# Mutating an antibody Fv against ferredoxin

A tyrosine stands out on this face of ferredoxin, set in a cysteine-rich loop a few residues along from an arginine. The binder is an antibody Fv, and each variant is built on the current lead, the best design up to that point. Nothing here is measured: the structures and all effects on binding come from a model.

Target: MATIKHNEKEEQVDDGSNIKAACEALGVPFGCRSGYCGTCKITILSGSENLSPLTPEEDDMGRDLQHRLACQCKISKGIVEIKIDA

Starting Fv: VH: EVKLEESGGGLVQPGRSMKLSCVASGFTFSEYPMNWVRQSPEKGLEWIAQIESEILDYETYYSDSVKGRFTISRDDSKSSVYLQMKNLRSEDMGIYYCTWESSKSTNWGQGTSVTVSS VL: DVVMTQTPLSLPVSLGDQASISCRSSQSLLYPDGINLLHWYLQKPGQSPKLLIHRASNRQSGVPDRFSGSGSGTDFTLKISRVEAEDLGVYFCSQIGKDSDTFGGGTKLELK

Structure prediction before any mutation:
């Protein structure tokens, strides 16, 4: 089980799974299904190495490994701590 | 240079099944979600289904009008997306387009026609 | 579901006229970063729809600057400053949503 943290809240995610539901439960806004809207912006405070590579949509939106779109991420293992940018 | 070529449409009896195919070229197919949209005189343009890329676990989404009857799938090695349609009804008639969307572009194929008739 | 309402349903014009097409959504399409997730398409006779404007105001590559999109929230407008013959066809607005996508009913731009 992997973990997404935001402030004092945590959500568990199966290893290798996308983080959409966990991030939504932590308060990350989602406007669309596939990252086209850019509403799910998060900053990775720690554990970015546990997240999947940047997607073409993230490249187009000028994201980097520390500034992700939550709808475009999978978590492989461990703990990722986020800050909500929206 | 982007090409989306649908096939597999035609005449089908109510209650029967049909599988549509779409072959894509001109972009890195495996990195993008793919969609099906249909067009009929009665309902206009109607989004039907979406399938995500591998990065998002090939997750699928369906309009309520087709949930449980239609299945979207893809084969990245063939740059192809499919729509398996079961238990077809007269309201499923129309032109079916596969579509490719990126953050800056949307492309539609020429469409394949589905006619549901006794 | 988000309902998209276009007006007018038919817009007769002469070549060279200015044209204006309205799209109204039942819910706000404005997202936190100021993004309005509303697109405009043109479908010419015998062709599939082509994207003209994405995110309310951004012209697609190759779309002439006589096309402009504006609006925010629930109210959006597509304007054509001087209609040319190649602009004739049916215009659709659309929204992309969390659960589904929806399209407006279309506005037919046609010669008087």
């Amino acid at each position: 089980m992997a973990t997404i943290k935001h402030n004092e809240k945590e959500e568990q995610v199966d290893d290798g799974s996308n983080i959409k539901a966990a991030c939504e439960a932590l308060g990350v806004p989602f406007g669309c299904r596939s990252g086209y809207c850019g509403t799910c912006k998060i900053t990775i405070l720690s554990g970015s190495e546990n997240l999947s590579p940047l997607t073409p949509e993230e490249d187009d939106m000028g994201r980097d490994l520390q500034h992700r779109l939550a709808c475009q991420c999978k978590i492989s293992k461990g703990i990722v701590e986020i800050k909500i940018d929206a | 240079e982007v090409k989306l070529e649908e096939s597999g449409g035609g005449l089908v009896q109510p209650g029967r099944s049909m599988k549509l195919s779409c072959v894509a070229s001109g972009f890195t197919f495996s990195e993008y979600p793919m969609n099906w949209v249909r067009q009929s005189p009665e309902k206009g343009l109607e989004w039907i289904a979406q399938i995500e890329s591998e990065i998002l676990d090939y997750e699928t989404y369906y309009s309520d009008s087709v949930k449980g009857r239609f299945t979207i799938s893809r084969d990245d090695s063939k740059s192809s997306v499919y729509l398996q349609m079961k238990n077809l009804r007269s309201e499923d008639m129309g032109i079916y387009y596969c579509t490719w969307e990126s953050s800056k572009s949307t492309n539609w194929g020429q469409g394949t026609s589905v006619t549901v008739s006794s | 579901d988000v309902v998209m309402t276009q007006t007018p349903l038919s817009l007769p014009v002469s070549l060279g006229d200015q044209a204006s097409i309205s799209c109204r959504s039942s819910q706000s399409l404005l997202y936190p970063d100021g993004i309005n997730l509303l697109h405009w398409y043109l479908q010419k006779p015998g062709q599939s729809p082509k994207l003209l404007i994405h995110r309310a105001s951004n012209r697609q590559s190759g779309v002439p600057d006589r096309f402009s999109g504006s609006g925010s929230g629930t109210d959006f407008t597509l304007k054509i400053s001087r209609v040319e013959a190649e602009d004739l066809g049916v215009y659709f607005c659309s929204q992309i949503g969390k659960d589904s996508d929806t399209f407006g009913g279309g506005t037919k731009l046609e010669l008087k």

Numbering runs sequentially along each chain and follows no antibody scheme. In the starting complex, the target's Y36 lies against heavy-chain E101 and light-chain I96, while its R33 meets both chains. To one side, helical target residues P56, E57 and D60 face CDR-H1 and CDR-H3.

## Heavy-chain P33→S

This CDR-H1 variant has a predicted affinity about level with the starting design. The proline only grazes target S34 and Y36, and serine makes no lasting contact. Heavy-chain E54 gains a backbone hydrogen bond to target K74, while light-chain Y31 leaves target T39. The proline ring appears dispensable, but the mutation is not kept.

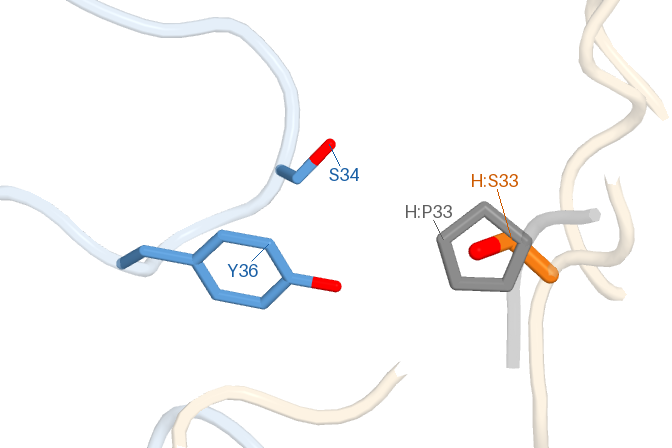
Heavy-chain P33→S near target S34 and Y36, with the old side chain gray, the new one orange and target residues blue. Dashes in these pictures mark polar contacts in a single prediction; the discussion ignores those that don't recur across predictions.

## Heavy-chain Y32→S / light-chain Y31→R

Together, these mutations in CDR-H1 and CDR-L1 strongly disfavor predicted binding. Heavy-chain Y32 originally rests on target P56, and light-chain Y31 lies against target G31 and T39, hydrogen-bonding to the G31 backbone. The variant cannot be placed reliably, so its contacts are unknown. Losing both aromatic surfaces is a plausible cause, though neither mutation can be singled out. The pair is dropped.

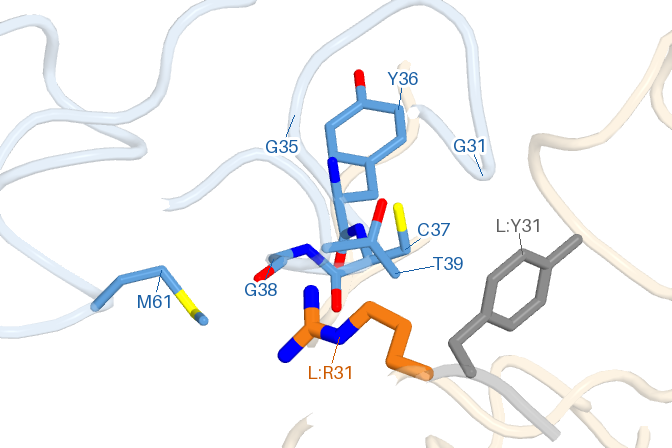
Light-chain Y31→R near target G31, C37 and T39, with the variant laid onto the earlier design's pose.

## Heavy-chain E101→S

Introducing serine at this CDR-H3 position is expected to leave binding about the same. Both glutamate and serine sit against target Y36. Light-chain R55 picks up a hydrogen bond to the target Y36 backbone, and light-chain Y31 slips off target T39. The carboxylate seems to add little in this setting, and the lead is unchanged.

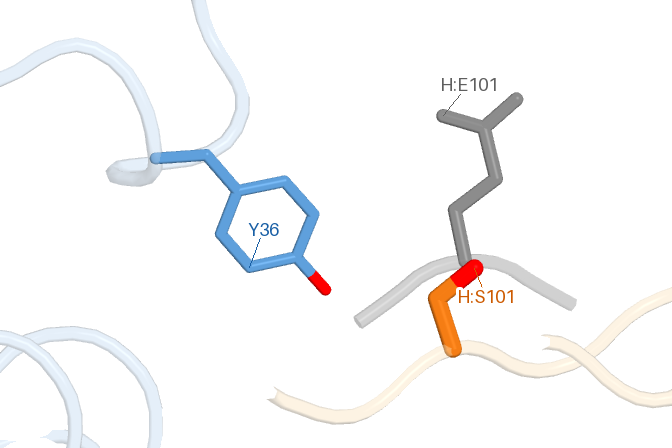
Heavy-chain E101→S beside target Y36.

## Light-chain I96→T

This CDR-L3 mutation is worth a look, because it improves predicted binding. Isoleucine presses against target Y36, whereas the smaller, more polar threonine only brushes Y36 and C32. Heavy-chain Y32 extends its contact to target E57. However, light-chain G97 and D101 lose their hydrogen bond and salt bridge, respectively, to target R33, and light-chain K98 loses its salt bridge to target E24.

The contacts do not readily explain the gain, although less bulk may let the target loop settle differently. This variant becomes the current lead.

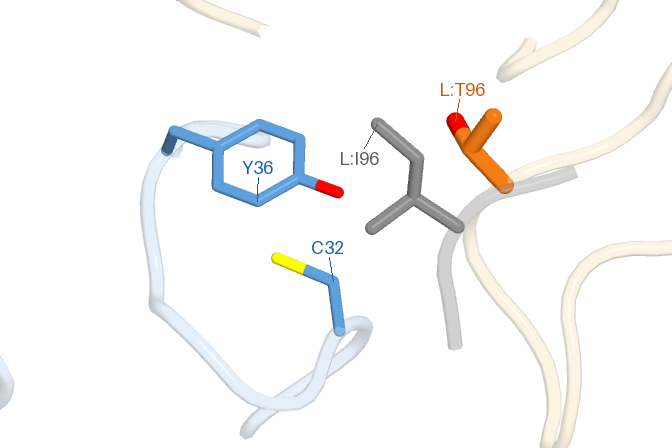
Light-chain I96→T near target C32 and Y36.

## Light-chain L37→I

With this CDR-L1 mutation, modelled affinity increases over the current lead. Leucine contacts target C37, and isoleucine reaches both C37 and Y36. Heavy-chain S103 and light-chain R55 also close in on target Y36, while heavy-chain P33 eases away from target S34. Moving the branch nearer the backbone keeps the side chain hydrophobic and probably gives a better fit around the tyrosine. The mutation is carried forward.

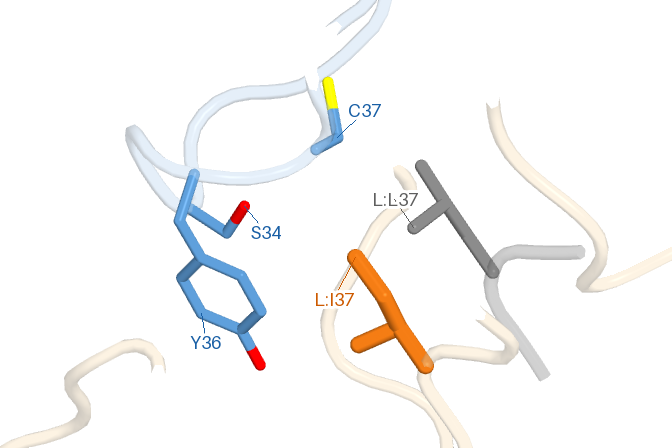
Light-chain L37→I beside target S34, Y36 and C37.

## Heavy-chain Y32→S / heavy-chain L56→S

These mutations in CDR-H1 and CDR-H2 heavily disfavor binding in the model. In the current lead, Y32 covers target P56 and E57, and L56 leans on target N18 and K20. The new S32 holds no stable contact, and S56 only skims target N18 and C71. Heavy-chain S103 also trades its hydrogen bonds with target E57 for bonding to D60. Serine is probably too small to replace these packing surfaces, but the cost cannot be divided between the sites. Neither mutation is kept.

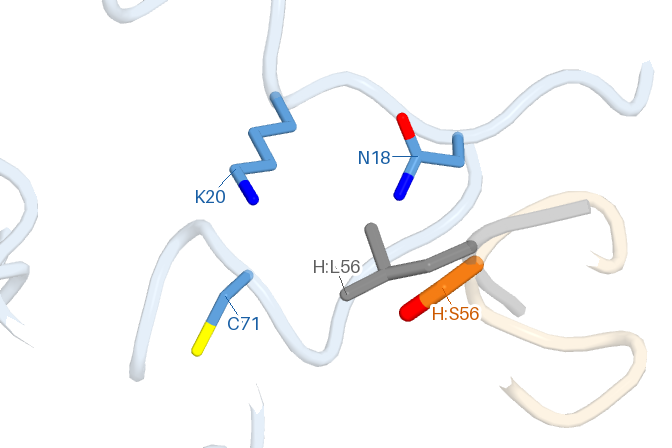
Heavy-chain L56→S near target N18, K20 and C71.

## Heavy-chain E52→Q / light-chain R55→T

Introducing this pair is predicted to raise binding. In CDR-H2, E52 makes only glancing contact with target R33, whereas Q52 hydrogen-bonds to its backbone. An amide can donate a hydrogen bond to a backbone carbonyl, which a charged carboxylate cannot. Heavy-chain Q50 now bonds to the same residue's backbone, and heavy-chain T28 reaches target P56.

In CDR-L2, threonine gives up the contact that R55 makes with target Y36. The new backbone bonds are an attractive explanation, but neither mutation is tested alone. Both enter the current lead.

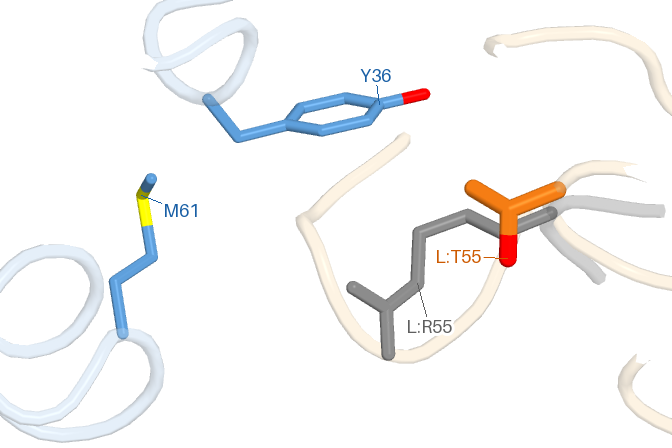
Light-chain R55→T near target Y36 and M61.

## Heavy-chain E101→S, revisited

This mutation is worth a second look, because it now impairs predicted binding. In the current lead, E101 hydrogen-bonds to target Y36 as well as lying against it. Serine preserves the touch but loses the bond, presumably because it is too short. The earlier, neutral test had no such bond to lose, which suggests that the value of a side chain depends on its surroundings. E101 stays.

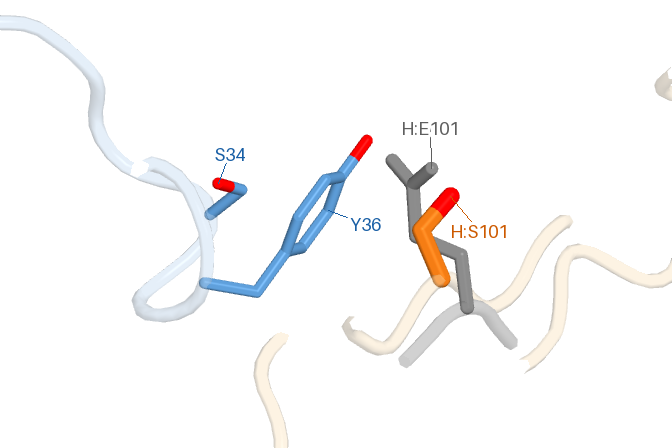
Heavy-chain E101→S near target S34 and Y36.

## Heavy-chain S102→T

This CDR-H3 variant shows decreased computed affinity relative to the current lead. Serine and threonine alike sit at the fringe of target Y36 and E57. Light-chain K98 gains a backbone hydrogen bond with target G31, but heavy-chain T28 and Y32 both lose target P56. The added methyl may nudge the neighboring CDR-H1 out of position. Serine is retained.

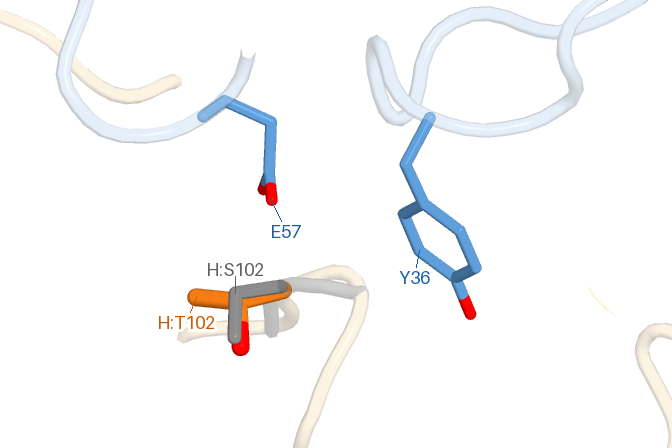
Heavy-chain S102→T near target Y36 and E57.

## Light-chain G97→P

Proline within CDR-L3 has a roughly neutral influence on predicted binding. Glycine lightly touches target G31, C32 and R33, while proline nestles against C32 and forms a backbone-to-backbone hydrogen bond with R33. These added contacts bring no clear benefit, perhaps because the stiffer backbone has a cost of its own. The current lead stands.

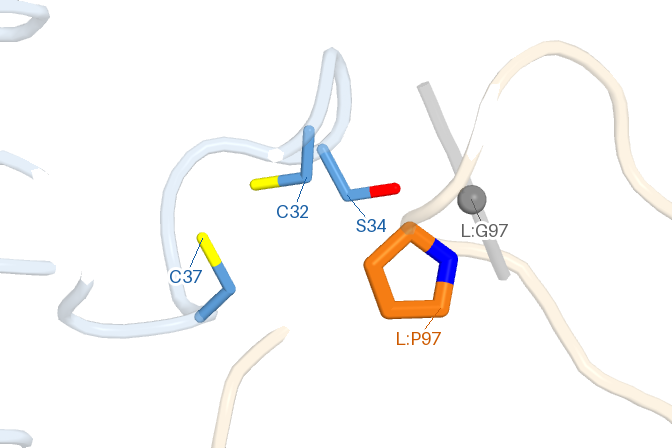
Light-chain G97→P near target C32, S34 and C37.

## Heavy-chain Y32→P

Introducing proline here is expected to lower binding sharply. The tyrosine's contacts with target P56 and E57 disappear, with nothing stable in their place. Heavy-chain T28 also loses target P56, and heavy-chain Q50 loses its bond to the target R33 backbone. Aromatic rings stack well against proline, so this single mutation supports a real role for the tyrosine, although the new proline may also distort CDR-H1. It is dropped.

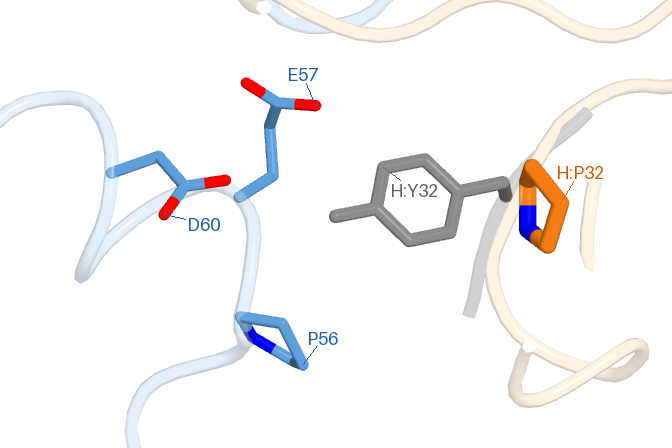
Heavy-chain Y32→P near target P56, E57 and D60.

## Heavy-chain P33→W

This mutation is worth examining, because it severely impairs modelled binding. Proline scarcely reaches target R33 and S34, whereas tryptophan hydrogen-bonds to S34 and presses on S34 and Y36. Despite these and other gains, heavy-chain T28 loses target P56, Y32 loses target E57, and Q50 loses the target R33 backbone. Since serine was tolerated here earlier, the likely problem is bulk that displaces better contacts. P33 stays.

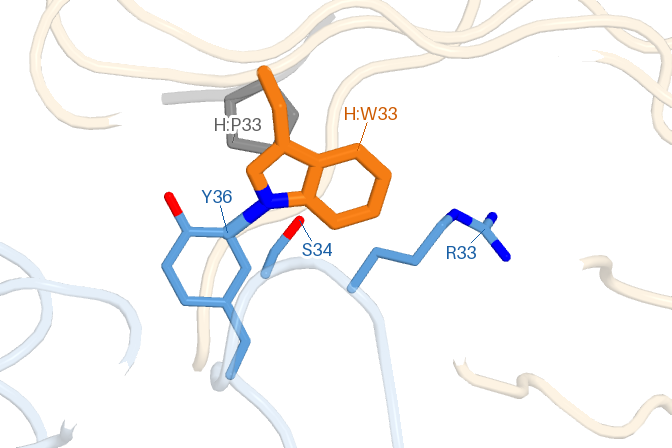
Heavy-chain P33→W beside target R33, S34 and Y36.

## Heavy-chain Q50→F

For this CDR-H2 variant, predicted affinity falls far below the current lead. Phenylalanine lies against target R33 but cannot make glutamine's hydrogen bond to its backbone. The binding pose shifts: heavy-chain D57 takes over from E54 in the salt bridge to target K74, I55 loses its backbone bond to target N18, and T28 leaves target P56. A polar amide seems to position this region better than a bulky ring, and Q50 is retained.

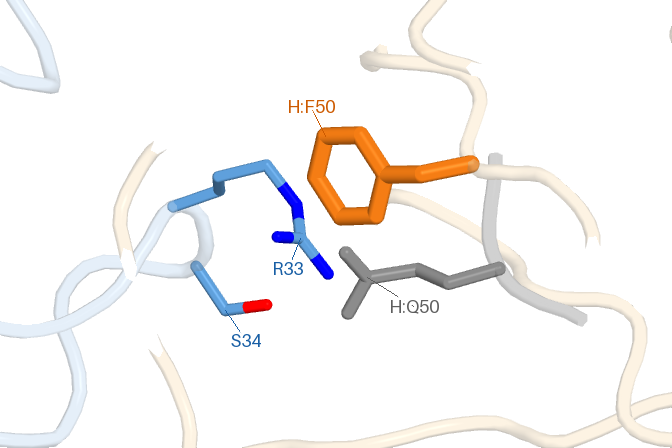
Heavy-chain Q50→F near target R33 and S34.

## Heavy-chain E101→Q / light-chain D99→Y

This pair within the CDR3 loops strongly disfavors computed binding. Q101 keeps both the hydrogen bond and the packing that glutamate has with target Y36. Y99 loses the backbone hydrogen bond that D99 makes to target R33 and hardly contacts it. Heavy-chain T28, Y32 and Q50 lose contacts too. Suspicion falls on the light-chain change, but removing the charge at heavy-chain 101 could also matter. Both are discarded.

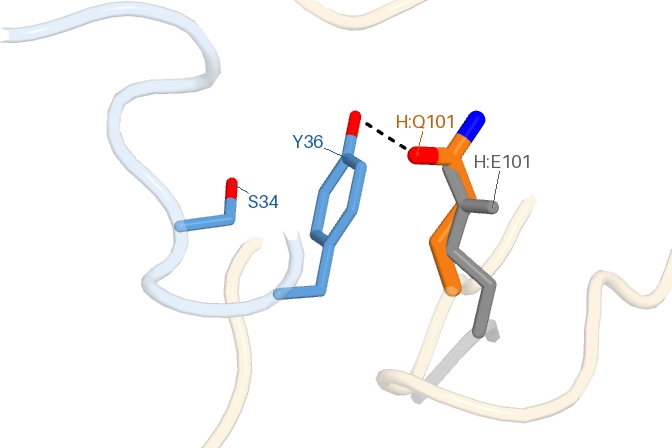
Heavy-chain E101→Q near target S34 and Y36.

## Heavy-chain Y32→N / light-chain D99→G

Introducing these mutations is predicted to lower binding greatly. Asparagine holds neither of the tyrosine's partners, target P56 and E57. Glycine loses the backbone bond from D99 to target R33, possibly because the loop becomes more flexible. Light-chain T96 replaces light-chain H39 as a hydrogen-bond partner of target Y36, and heavy-chain Q50 releases the target R33 backbone. Either mutation could account for the decline, and neither is kept.

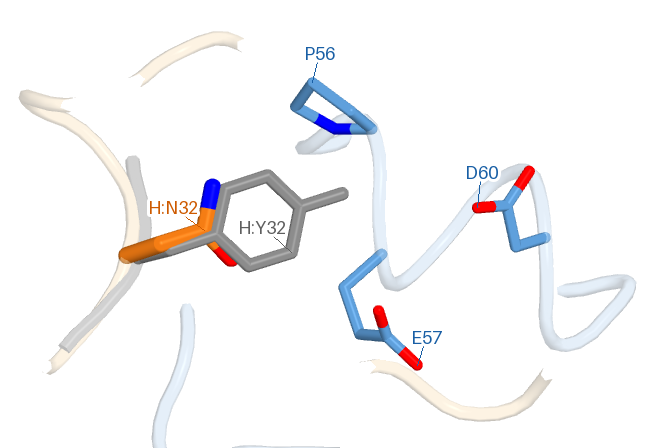
Heavy-chain Y32→N near target P56, E57 and D60.

## Heavy-chain D57→W / light-chain T96→R

This combination is worth a look, because it badly impairs predicted binding. D57 hydrogen-bonds to target N18, while tryptophan instead rests against target K74. T96 only brushes target S34 and Y36, while arginine hydrogen-bonds to S34. Light-chain D101 regains its salt bridge to target R33, but heavy-chain Q50 and light-chain D99 lose their hydrogen bonds to that residue. Either large side chain may crowd the interface, and the current lead is unchanged.

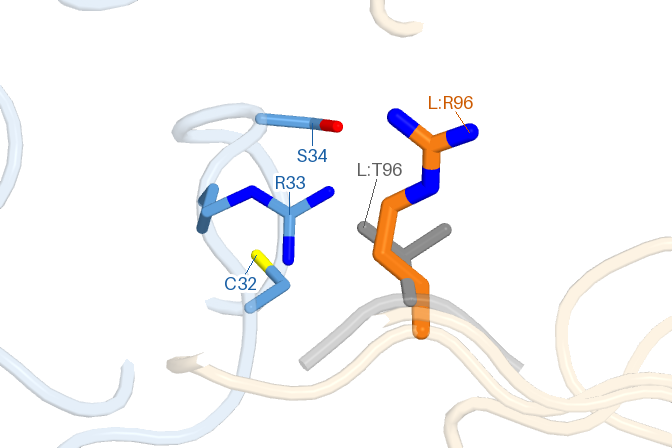
Light-chain T96→R near target C32, R33 and S34, with the old binder laid onto the new pose.

## Heavy-chain S103→V / light-chain P32→V

With these mutations in CDR-H3 and CDR-L1, modelled affinity decreases. V103 touches target Y36, E57, D60 and M61 and keeps the backbone hydrogen bond to E57, but lacks serine's side-chain bond to that residue. Light-chain V32 contacts target T39 much as proline does. Heavy-chain T28 and Y32 lose target P56. A hydroxyl probably suits this acidic patch better than a hydrophobic group, though the two mutations are not separated. Neither is adopted.

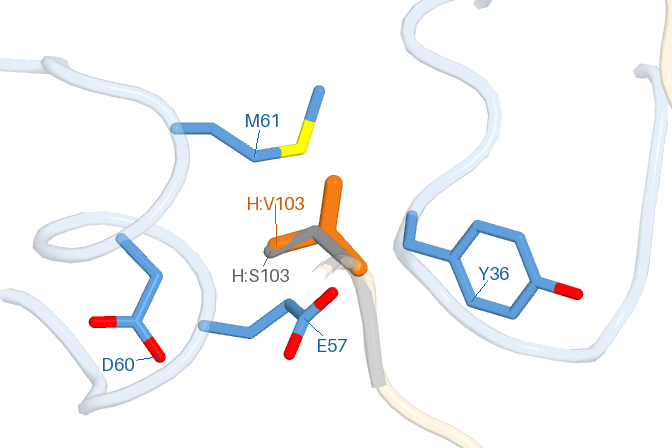
Heavy-chain S103→V among target Y36, E57, D60 and M61.

## The resulting design

The best design carries heavy-chain E52→Q and light-chain L37→I / R55→T / I96→T. It is predicted to bind far better than the starting Fv, and its interface is modelled with confidence.

Final Fv: VH: EVKLEESGGGLVQPGRSMKLSCVASGFTFSEYPMNWVRQSPEKGLEWIAQIQSEILDYETYYSDSVKGRFTISRDDSKSSVYLQMKNLRSEDMGIYYCTWESSKSTNWGQGTSVTVSS VL: DVVMTQTPLSLPVSLGDQASISCRSSQSLLYPDGINILHWYLQKPGQSPKLLIHTASNRQSGVPDRFSGSGSGTDFTLKISRVEAEDLGVYFCSQTGKDSDTFGGGTKLELK

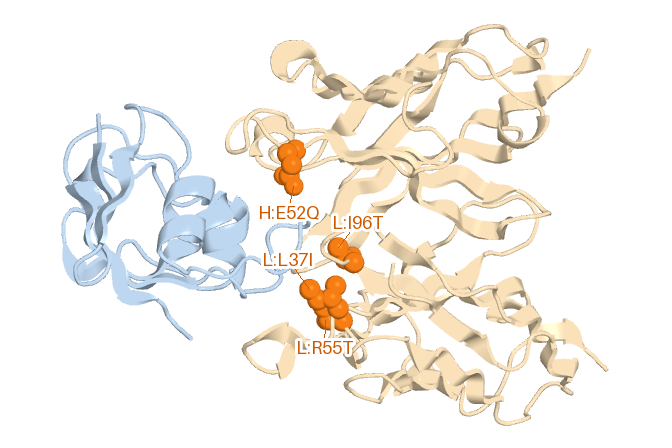
The final complex, with the target pale blue, the binder pale orange and side chains that differ from the start as orange spheres.

## What this target wants from a binder

The predictions favor a close fit around target Y36. Light-chain I37 supplies a branched hydrophobic surface, while heavy-chain E101 and light-chain H39 supply hydrogen bonds. Nearby, threonine is preferred to isoleucine at light-chain 96.

At target R33, the favored arrangement uses glutamines at heavy-chain 50 and 52 to bond to the target backbone, with the backbones of light-chain K98 and D99 also engaged. A salt bridge to this arginine appears dispensable.

On the helical patch, the predictions favor tyrosine at heavy-chain 32 against target P56 and E57 and, less certainly, a small hydroxyl side chain at heavy-chain 103 for E57. At the edges, the best design keeps heavy-chain L56 against target N18 and K20, and pairs heavy-chain E54 and light-chain D33 with target K74 and K41, respectively, though none of these is tested alone.

The changes to avoid are bulky aromatics at heavy-chain 33 or 50, a methyl added at heavy-chain 102, and loss of the ring at heavy-chain 32. Replacing light-chain D99 also looks risky, on evidence from paired mutations only. New local contacts bring no predicted benefit when they come at the expense of the hold on target P56 and the R33 backbone.